Student: The target is an antitoxin Xre/MbcA/ParS-like toxin-binding domain-containing protein from Bacteroidota.

Target sequence: MIKLEQYYPGDEEWTAFSTLYRSMPQLAVLTELKNRFLDESLVYVIVGIVGDAALAWAERKIPALDHLRPVDCVGNTGLERRLKTMLMRMG

Starting nanobody: EVQLVESGGGLVQPGGSLRLSCAASGFTLDEGDTIGWVRRAPGKGEELVARVAIGYGFTYYADSVKGRFTISADISKNTAYLQMNSLRVEDTAVYYCARGLKKRPGIITADIWGQGTLVTVSS

Backbone model:
Amino acid sequence: MIKLEQYYPGDEEWTAFSTLYRSMPQLAVLTELKNRFLDESLVYVIVGIVGDAALAWAERKIPALDHLRPVDCVGNTGLERRLKTMLMRMG
Amino acid sequence: EVQLVESGGGLVQPGGSLRLSCAASGFTLDEGDTIGWVRRAPGKGEELVARVAIGYGFTYYADSVKGRFTISADISKNTAYLQMNSLRVEDTAVYYCARGLKKRPGIITADIWGQGTLVTVSS
């Protein structure tokens, strides 16, 4: 089974992608998510793609993450790359 | 030949329902695929209506259709569906199914586009 993190295109590609969302409209959920994720670029992308449901989505077990929640990926480089790869496919 | 075969459009009265279908031909819909609908009304630009990222726990709906439209994908039938309820005159448009559908700030892109299906909501 090929895991999503094996498709991660690199930190430069993630940075370029996440920059597209840096100037997205401010939502109240943005502040709440900054407390849950160490990497603010993840927060901007999640809020930008998912919108108001971002907090609920971030706590949902997701099949493509082997039933981990997005918040469960925090603090593990491989799992964060898996989440980033998923978000780049979503966006 | 790779294509999306669309069906389900037509004329319906306000408050009515339609179900659009988008069948993949020449390729398989699978986990990680994004598929959805973009609509174009006369004299208006394109609007991303709904999009599903299969297996990623995520669907997108334009604010104008939230609560009324539901997108789904059935991998076993290689088909995506857009259930449109409580239709309004403002929903009148040509609806284009698209695979690889992404909306990034300022741009909508896709790998494969369907031929378009006219939906007319009129009394």

Tutor: All structures and binding effects here are computational predictions, with no experimental measurements behind them.

Student: Numbering each chain sequentially, how does R51K/G55V in the binder's CDR2 change affinity for the target?

Tutor: It is predicted to raise it. Val55 keeps glycine's backbone hydrogen bond with target Ala64 and adds nonpolar contact with Pro63 and Ala64. Lys51 hydrogen-bonds to the target backbone at Met90 and Gly91, where arginine reaches only Met90. Either change could be responsible, and both enter the parent sequence, the best design so far.

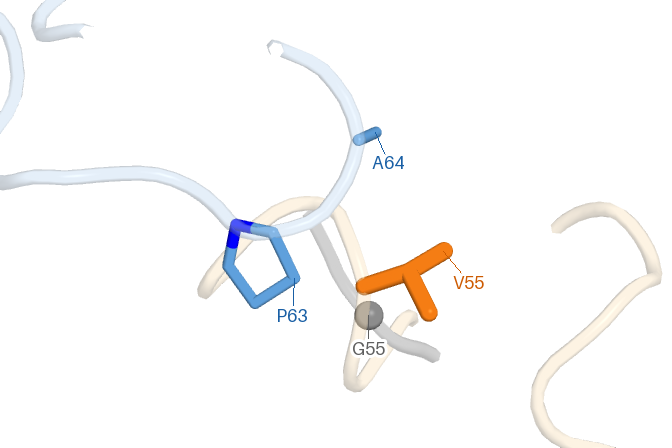
G55V beside target Pro63 and Ala64, with the old side chain gray, the new one orange and target residues blue. Only one of the repeated predictions is pictured each time, with dashes for its possible hydrogen bonds; a bond that most other predictions lack is treated as absent in the text.

Student: Were the binder to carry D33L/Y56W, how would it fare?

Tutor: Likely worse than the parent sequence, which stays. Binder Asp33 has no steady contact, but Tyr56 lies against target Ala64, Met86, Arg89 and Met90, with its backbone hydrogen-bonded to Trp57. Tryptophan may fit there poorly, though the design has no reliable pose and the two changes cannot be separated.

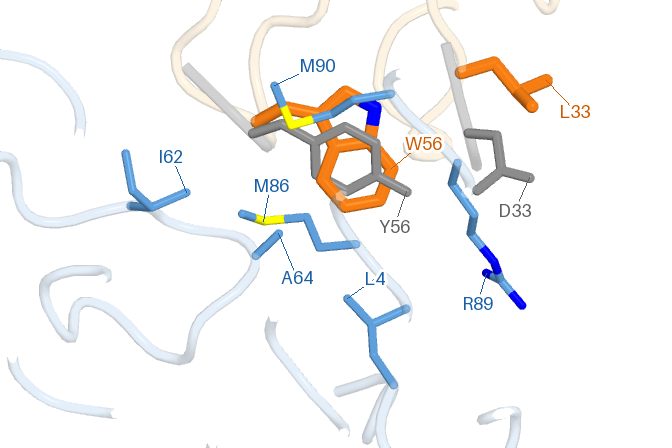
D33L/Y56W, with target residues including Ala64, Met86, Arg89 and Met90.

Student: Can the D33Y/L101S design out-bind the parent sequence?

Tutor: No, it is predicted to fall far short. Binder Leu101 only grazes target Arg89 and Gly91, and Asp33 has no regular partner. The new design cannot be placed with confidence, so the contacts leave this large loss unexplained.

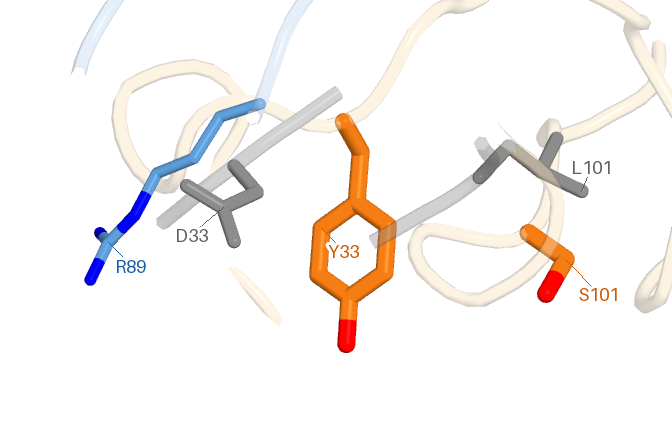
D33Y/L101S, shown with target Arg89.

Student: What does K103F, in CDR3, do to affinity?

Tutor: The prediction leaves it about unchanged. Phe103 keeps lysine's backbone hydrogen bond with target Gly91 and adds one from its backbone to target Tyr21, which binder Pro105 now touches too. These additions bring no clear benefit, so Lys103 stays.

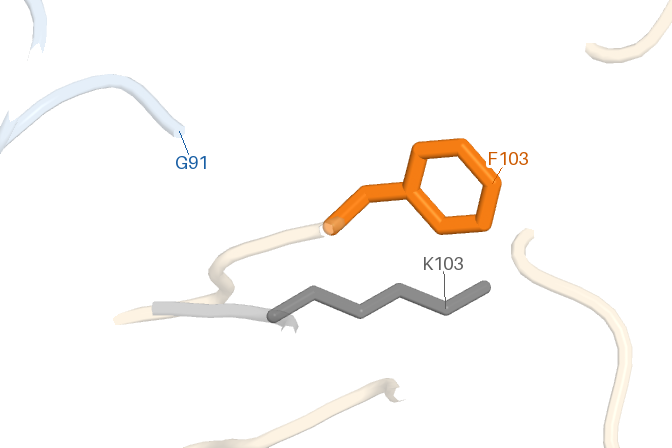
K103F beside target Gly91.

Student: How would the binder fare with K51A/Y56M?

Tutor: Likely worse than the parent sequence. Alanine cannot make Lys51's side-chain hydrogen bonds to the target backbone, and flexible methionine may fill Tyr56's place less well than a ring. With no dependable pose, both explanations are inferences.

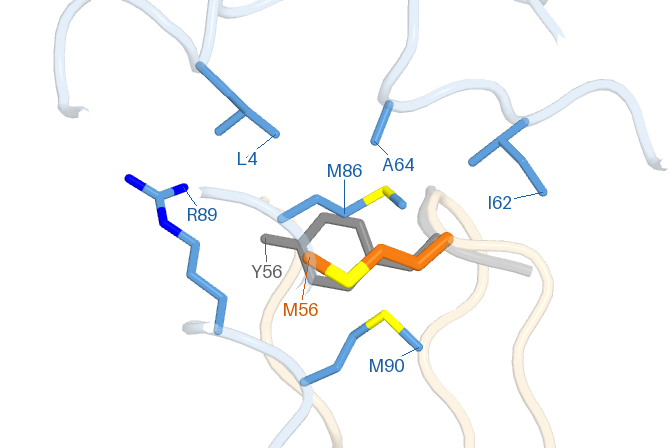
Y56M, with target residues including Ile62, Ala64, Met86 and Met90.

Student: Can K51R/Y56V beat the parent sequence?

Tutor: No, its predicted binding is far worse, and its placement is uncertain. Arg51 restores the starting residue, so suspicion falls on Val56, probably too short to span target Ala64, Met86 and Met90 as tyrosine does. The pairing prevents firm blame.

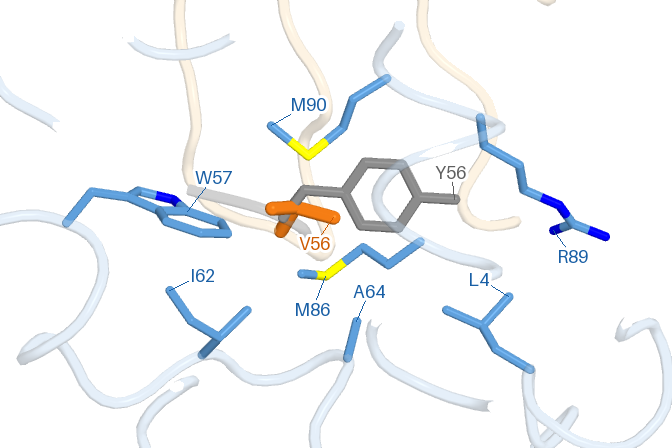
Y56V, with target residues including Trp57, Ala64, Met86 and Met90.

Student: How does K51F change affinity?

Tutor: It is expected to stay about the same. Phe51 gives up lysine's hydrogen bonds to target Met90 and Gly91 and finds no steady contact. Binder Lys103 may compensate, trading its bond with target Gly91 for hydrogen bonds to Tyr21 and Gly48 and contact with Ile49. The parent sequence keeps Lys51.

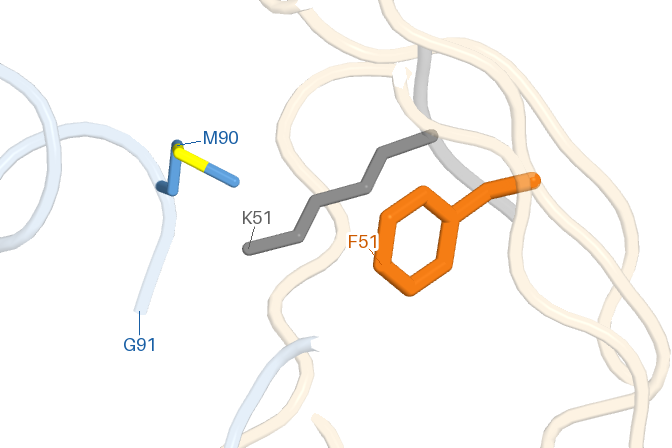
K51F, shown with target Met90 and Gly91.

Student: Were the binder to carry P105G, how would it compare?

Tutor: Likely on par with the parent sequence. Binder Pro105 rests against target Leu20, which glycine only brushes, so that contact seems to contribute little. Proline stays.

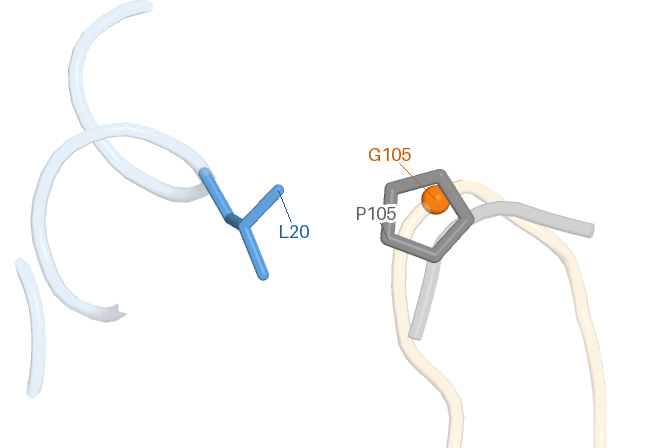
P105G beside target Leu20.

Student: Can the Y56D design out-bind the parent sequence?

Tutor: No, it is predicted to fall far short, and this single change isolates binder position 56. No trustworthy pose emerges, but a short, charged aspartate plausibly cannot replace a broad ring against target Ala64, Met86 and Met90, even with Arg89 nearby.

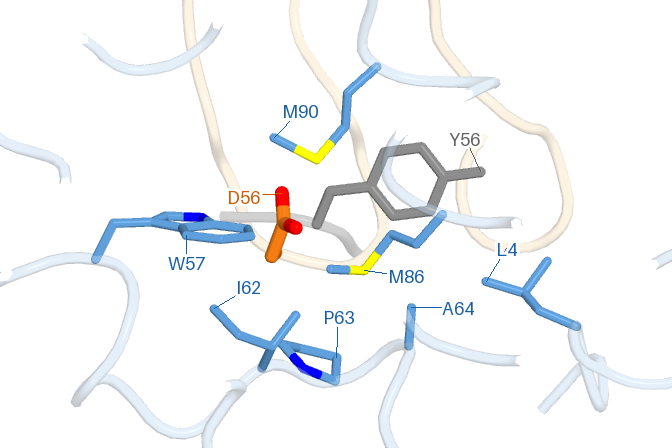
Y56D laid onto the earlier design's pose, with target residues including Ala64, Met86 and Met90.

Student: What does F58L do to affinity?

Tutor: Predicted affinity rises. Binder Phe58 touches target Ile49 and Met90, while Leu58 touches Val50 and Met90, and its smaller, branched shape may suit this hydrophobic patch. Binder Lys66 also gains a salt bridge with target Asp52, although binder Asp63 comes near that like charge. The binder's Lys51 and Lys103 lose hydrogen bonds and Tyr56 loses contact with target Arg89, so the cause is hard to pin down. Leu58 joins the parent sequence.

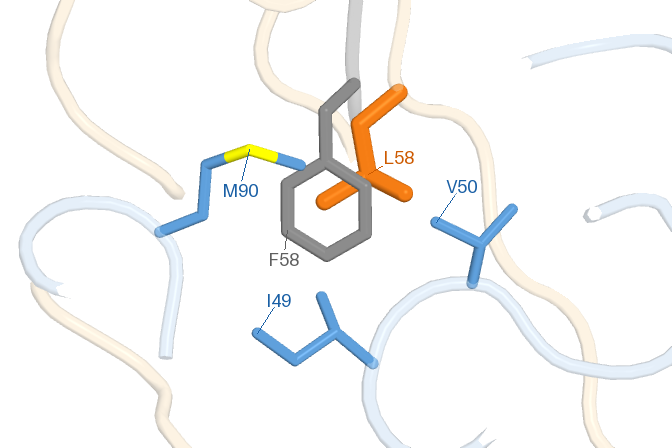
F58L beside target Ile49, Val50 and Met90.

Student: How would K51H/Y56D fare against that parent sequence?

Tutor: Likely far worse, with no reliable pose. In the parent sequence Lys51 now hardly reaches target Met90, while Tyr56 still covers Ala64, Met86 and Met90. The loss resembles that of Y56D alone, though histidine's share is unknown.

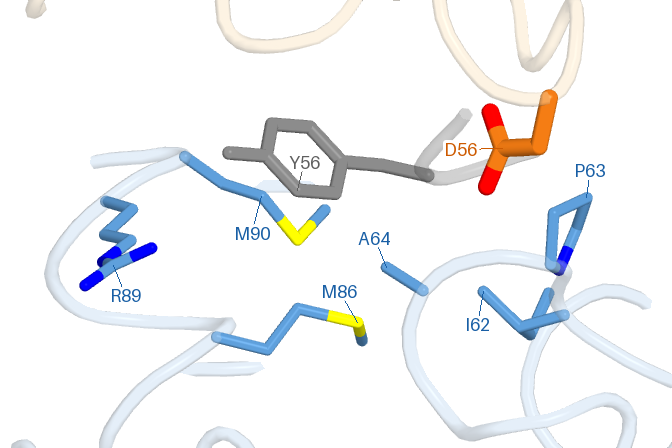
Y56D overlaid on the earlier design's pose, with target residues including Ala64, Met86, Arg89 and Met90.

Student: Can V55T out-bind the parent sequence?

Tutor: No, the prediction is a tie. Threonine has much the same shape as valine and keeps the backbone hydrogen bond with target Ala64. Gains elsewhere, including binder Tyr56 and Lys102 meeting target Arg89, make no clear difference. Val55 stays.

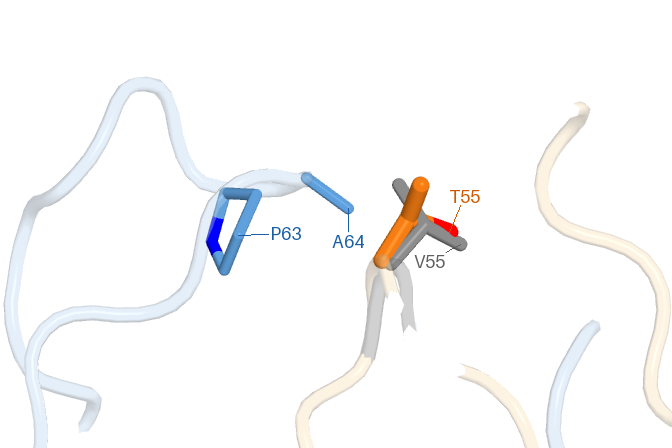
V55T beside target Pro63 and Ala64.

Student: How does G32D/A53G change affinity?

Tutor: It is predicted to raise it. Binder Gly32 in CDR1 has no steady contact, whereas Asp32 forms a salt bridge with the target's positively charged Arg89. Binder position 53 has no steady contact either way, though glycine may let CDR2 adjust. Binder Lys51 and Lys103 regain their hydrogen bonds, and Leu58 reaches target Ile49. Both changes carry forward, and neither can take sole credit.

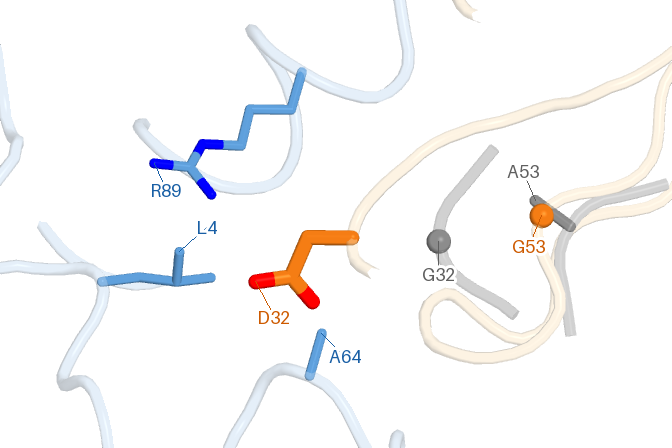
G32D/A53G, shown with target Leu4, Ala64 and Arg89.

Student: Were the binder to carry Y56F, how would it fare?

Tutor: Likely worse than the parent sequence. Phe56 keeps the backbone bond to target Trp57 and the contacts with Ala64, Met86 and Met90. It also touches Arg89, which loses its salt bridge with binder Asp32. Tyrosine's hydroxyl may help organize this area, although it shows no hydrogen bond of its own to the target.

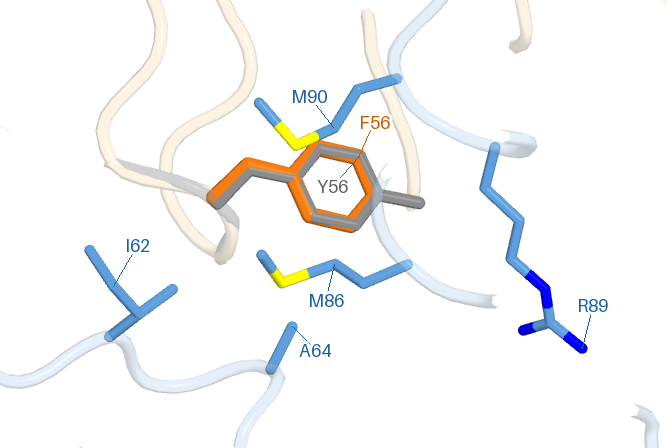
Y56F, with target Ile62, Ala64, Met86, Arg89 and Met90.

Student: Can K51F, made on the current parent sequence, out-bind it?

Tutor: Yes, the prediction says it can, and it is kept. Phe51 again has no steady contact, giving up lysine's bond to target Met90. Binder Lys102 now meets Met90, and Lys103 swaps its bond with target Gly91 for bonds to Tyr21 and Gly48. The Asp32 salt bridge disappears, as does binder Arg104's contact with target Phe17. The benefit looks indirect, and since the same change ties on an earlier parent sequence, it seems to depend on the changes kept in between.

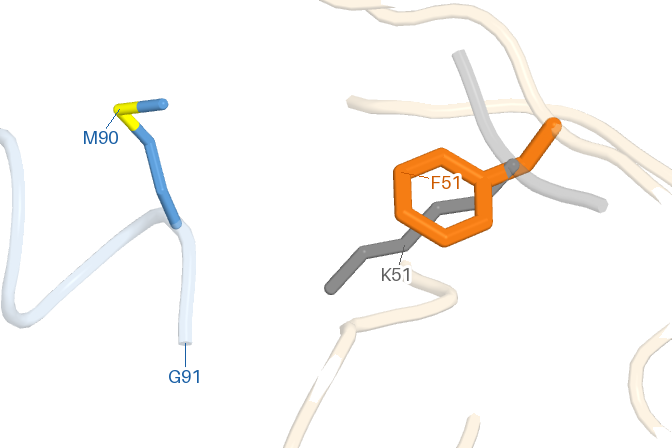
K51F, with target Met90 and Gly91.

Student: What does I107P do to affinity?

Tutor: It is expected to lower it, so Ile107 stays. Neither residue contacts the target steadily, but binder Pro105 loses its contact with target Tyr21. Proline restricts the backbone and may shift CDR3.

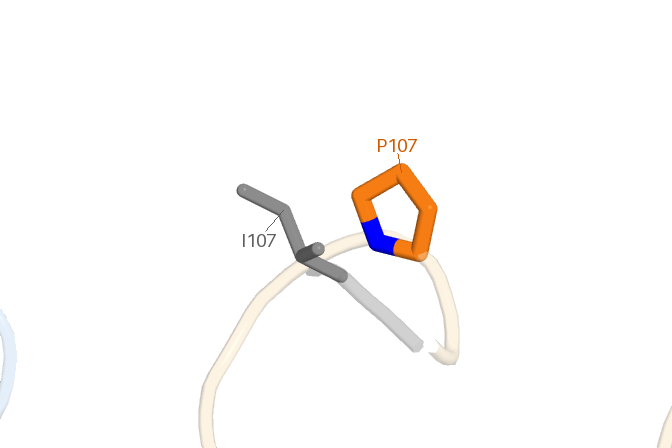
I107P, with no target residue close enough to be drawn.

Student: Which design comes out best overall?

Tutor: The one carrying G32D/R51F/A53G/G55V/F58L. It is predicted to bind far better than the start, with moderate confidence in the modelled interface.

Final sequence: EVQLVESGGGLVQPGGSLRLSCAASGFTLDEDDTIGWVRRAPGKGEELVAFVGIVYGLTYYADSVKGRFTISADISKNTAYLQMNSLRVEDTAVYYCARGLKKRPGIITADIWGQGTLVTVSS

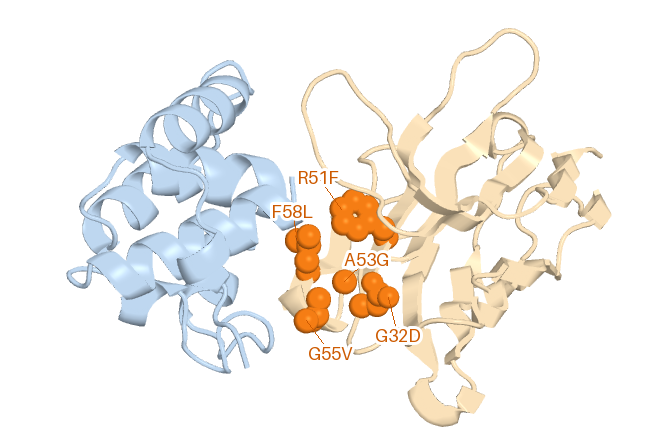
The whole final complex, with the target pale blue, the binder pale orange and side chains that differ from the start as orange spheres.

Student: So what does this target want from a binder?

Tutor: The predictions favor a CDR2 built around Tyr56, whose ring lies against target Ala64, Met86 and Met90. Beside it, they prefer leucine to phenylalanine at 58, facing target Ile49, Val50 and Met90. Valine or threonine serves at 55, and the backbones of binder residues 55 and 57 hydrogen-bond to target Ala64 and Arg60, respectively.

CDR3 supplies the rest. Its Lys102 and Arg104 meet the target's C-terminal end, Lys103 reaches target Tyr21, Gly48 and Ile49, and Pro105 rests on target Tyr21 and Met24. Positions 103 and 105 look tolerant in the designs tried. The predictions also favor Asp32 with Gly53, and Phe51 in that setting, although none holds a steady contact in the final model.

They argue most consistently against replacing Tyr56, especially with aspartate, but even with phenylalanine. They also disfavor proline at 107 and the D33Y/L101S pair, so a binder residue with little target contact is not necessarily free to change.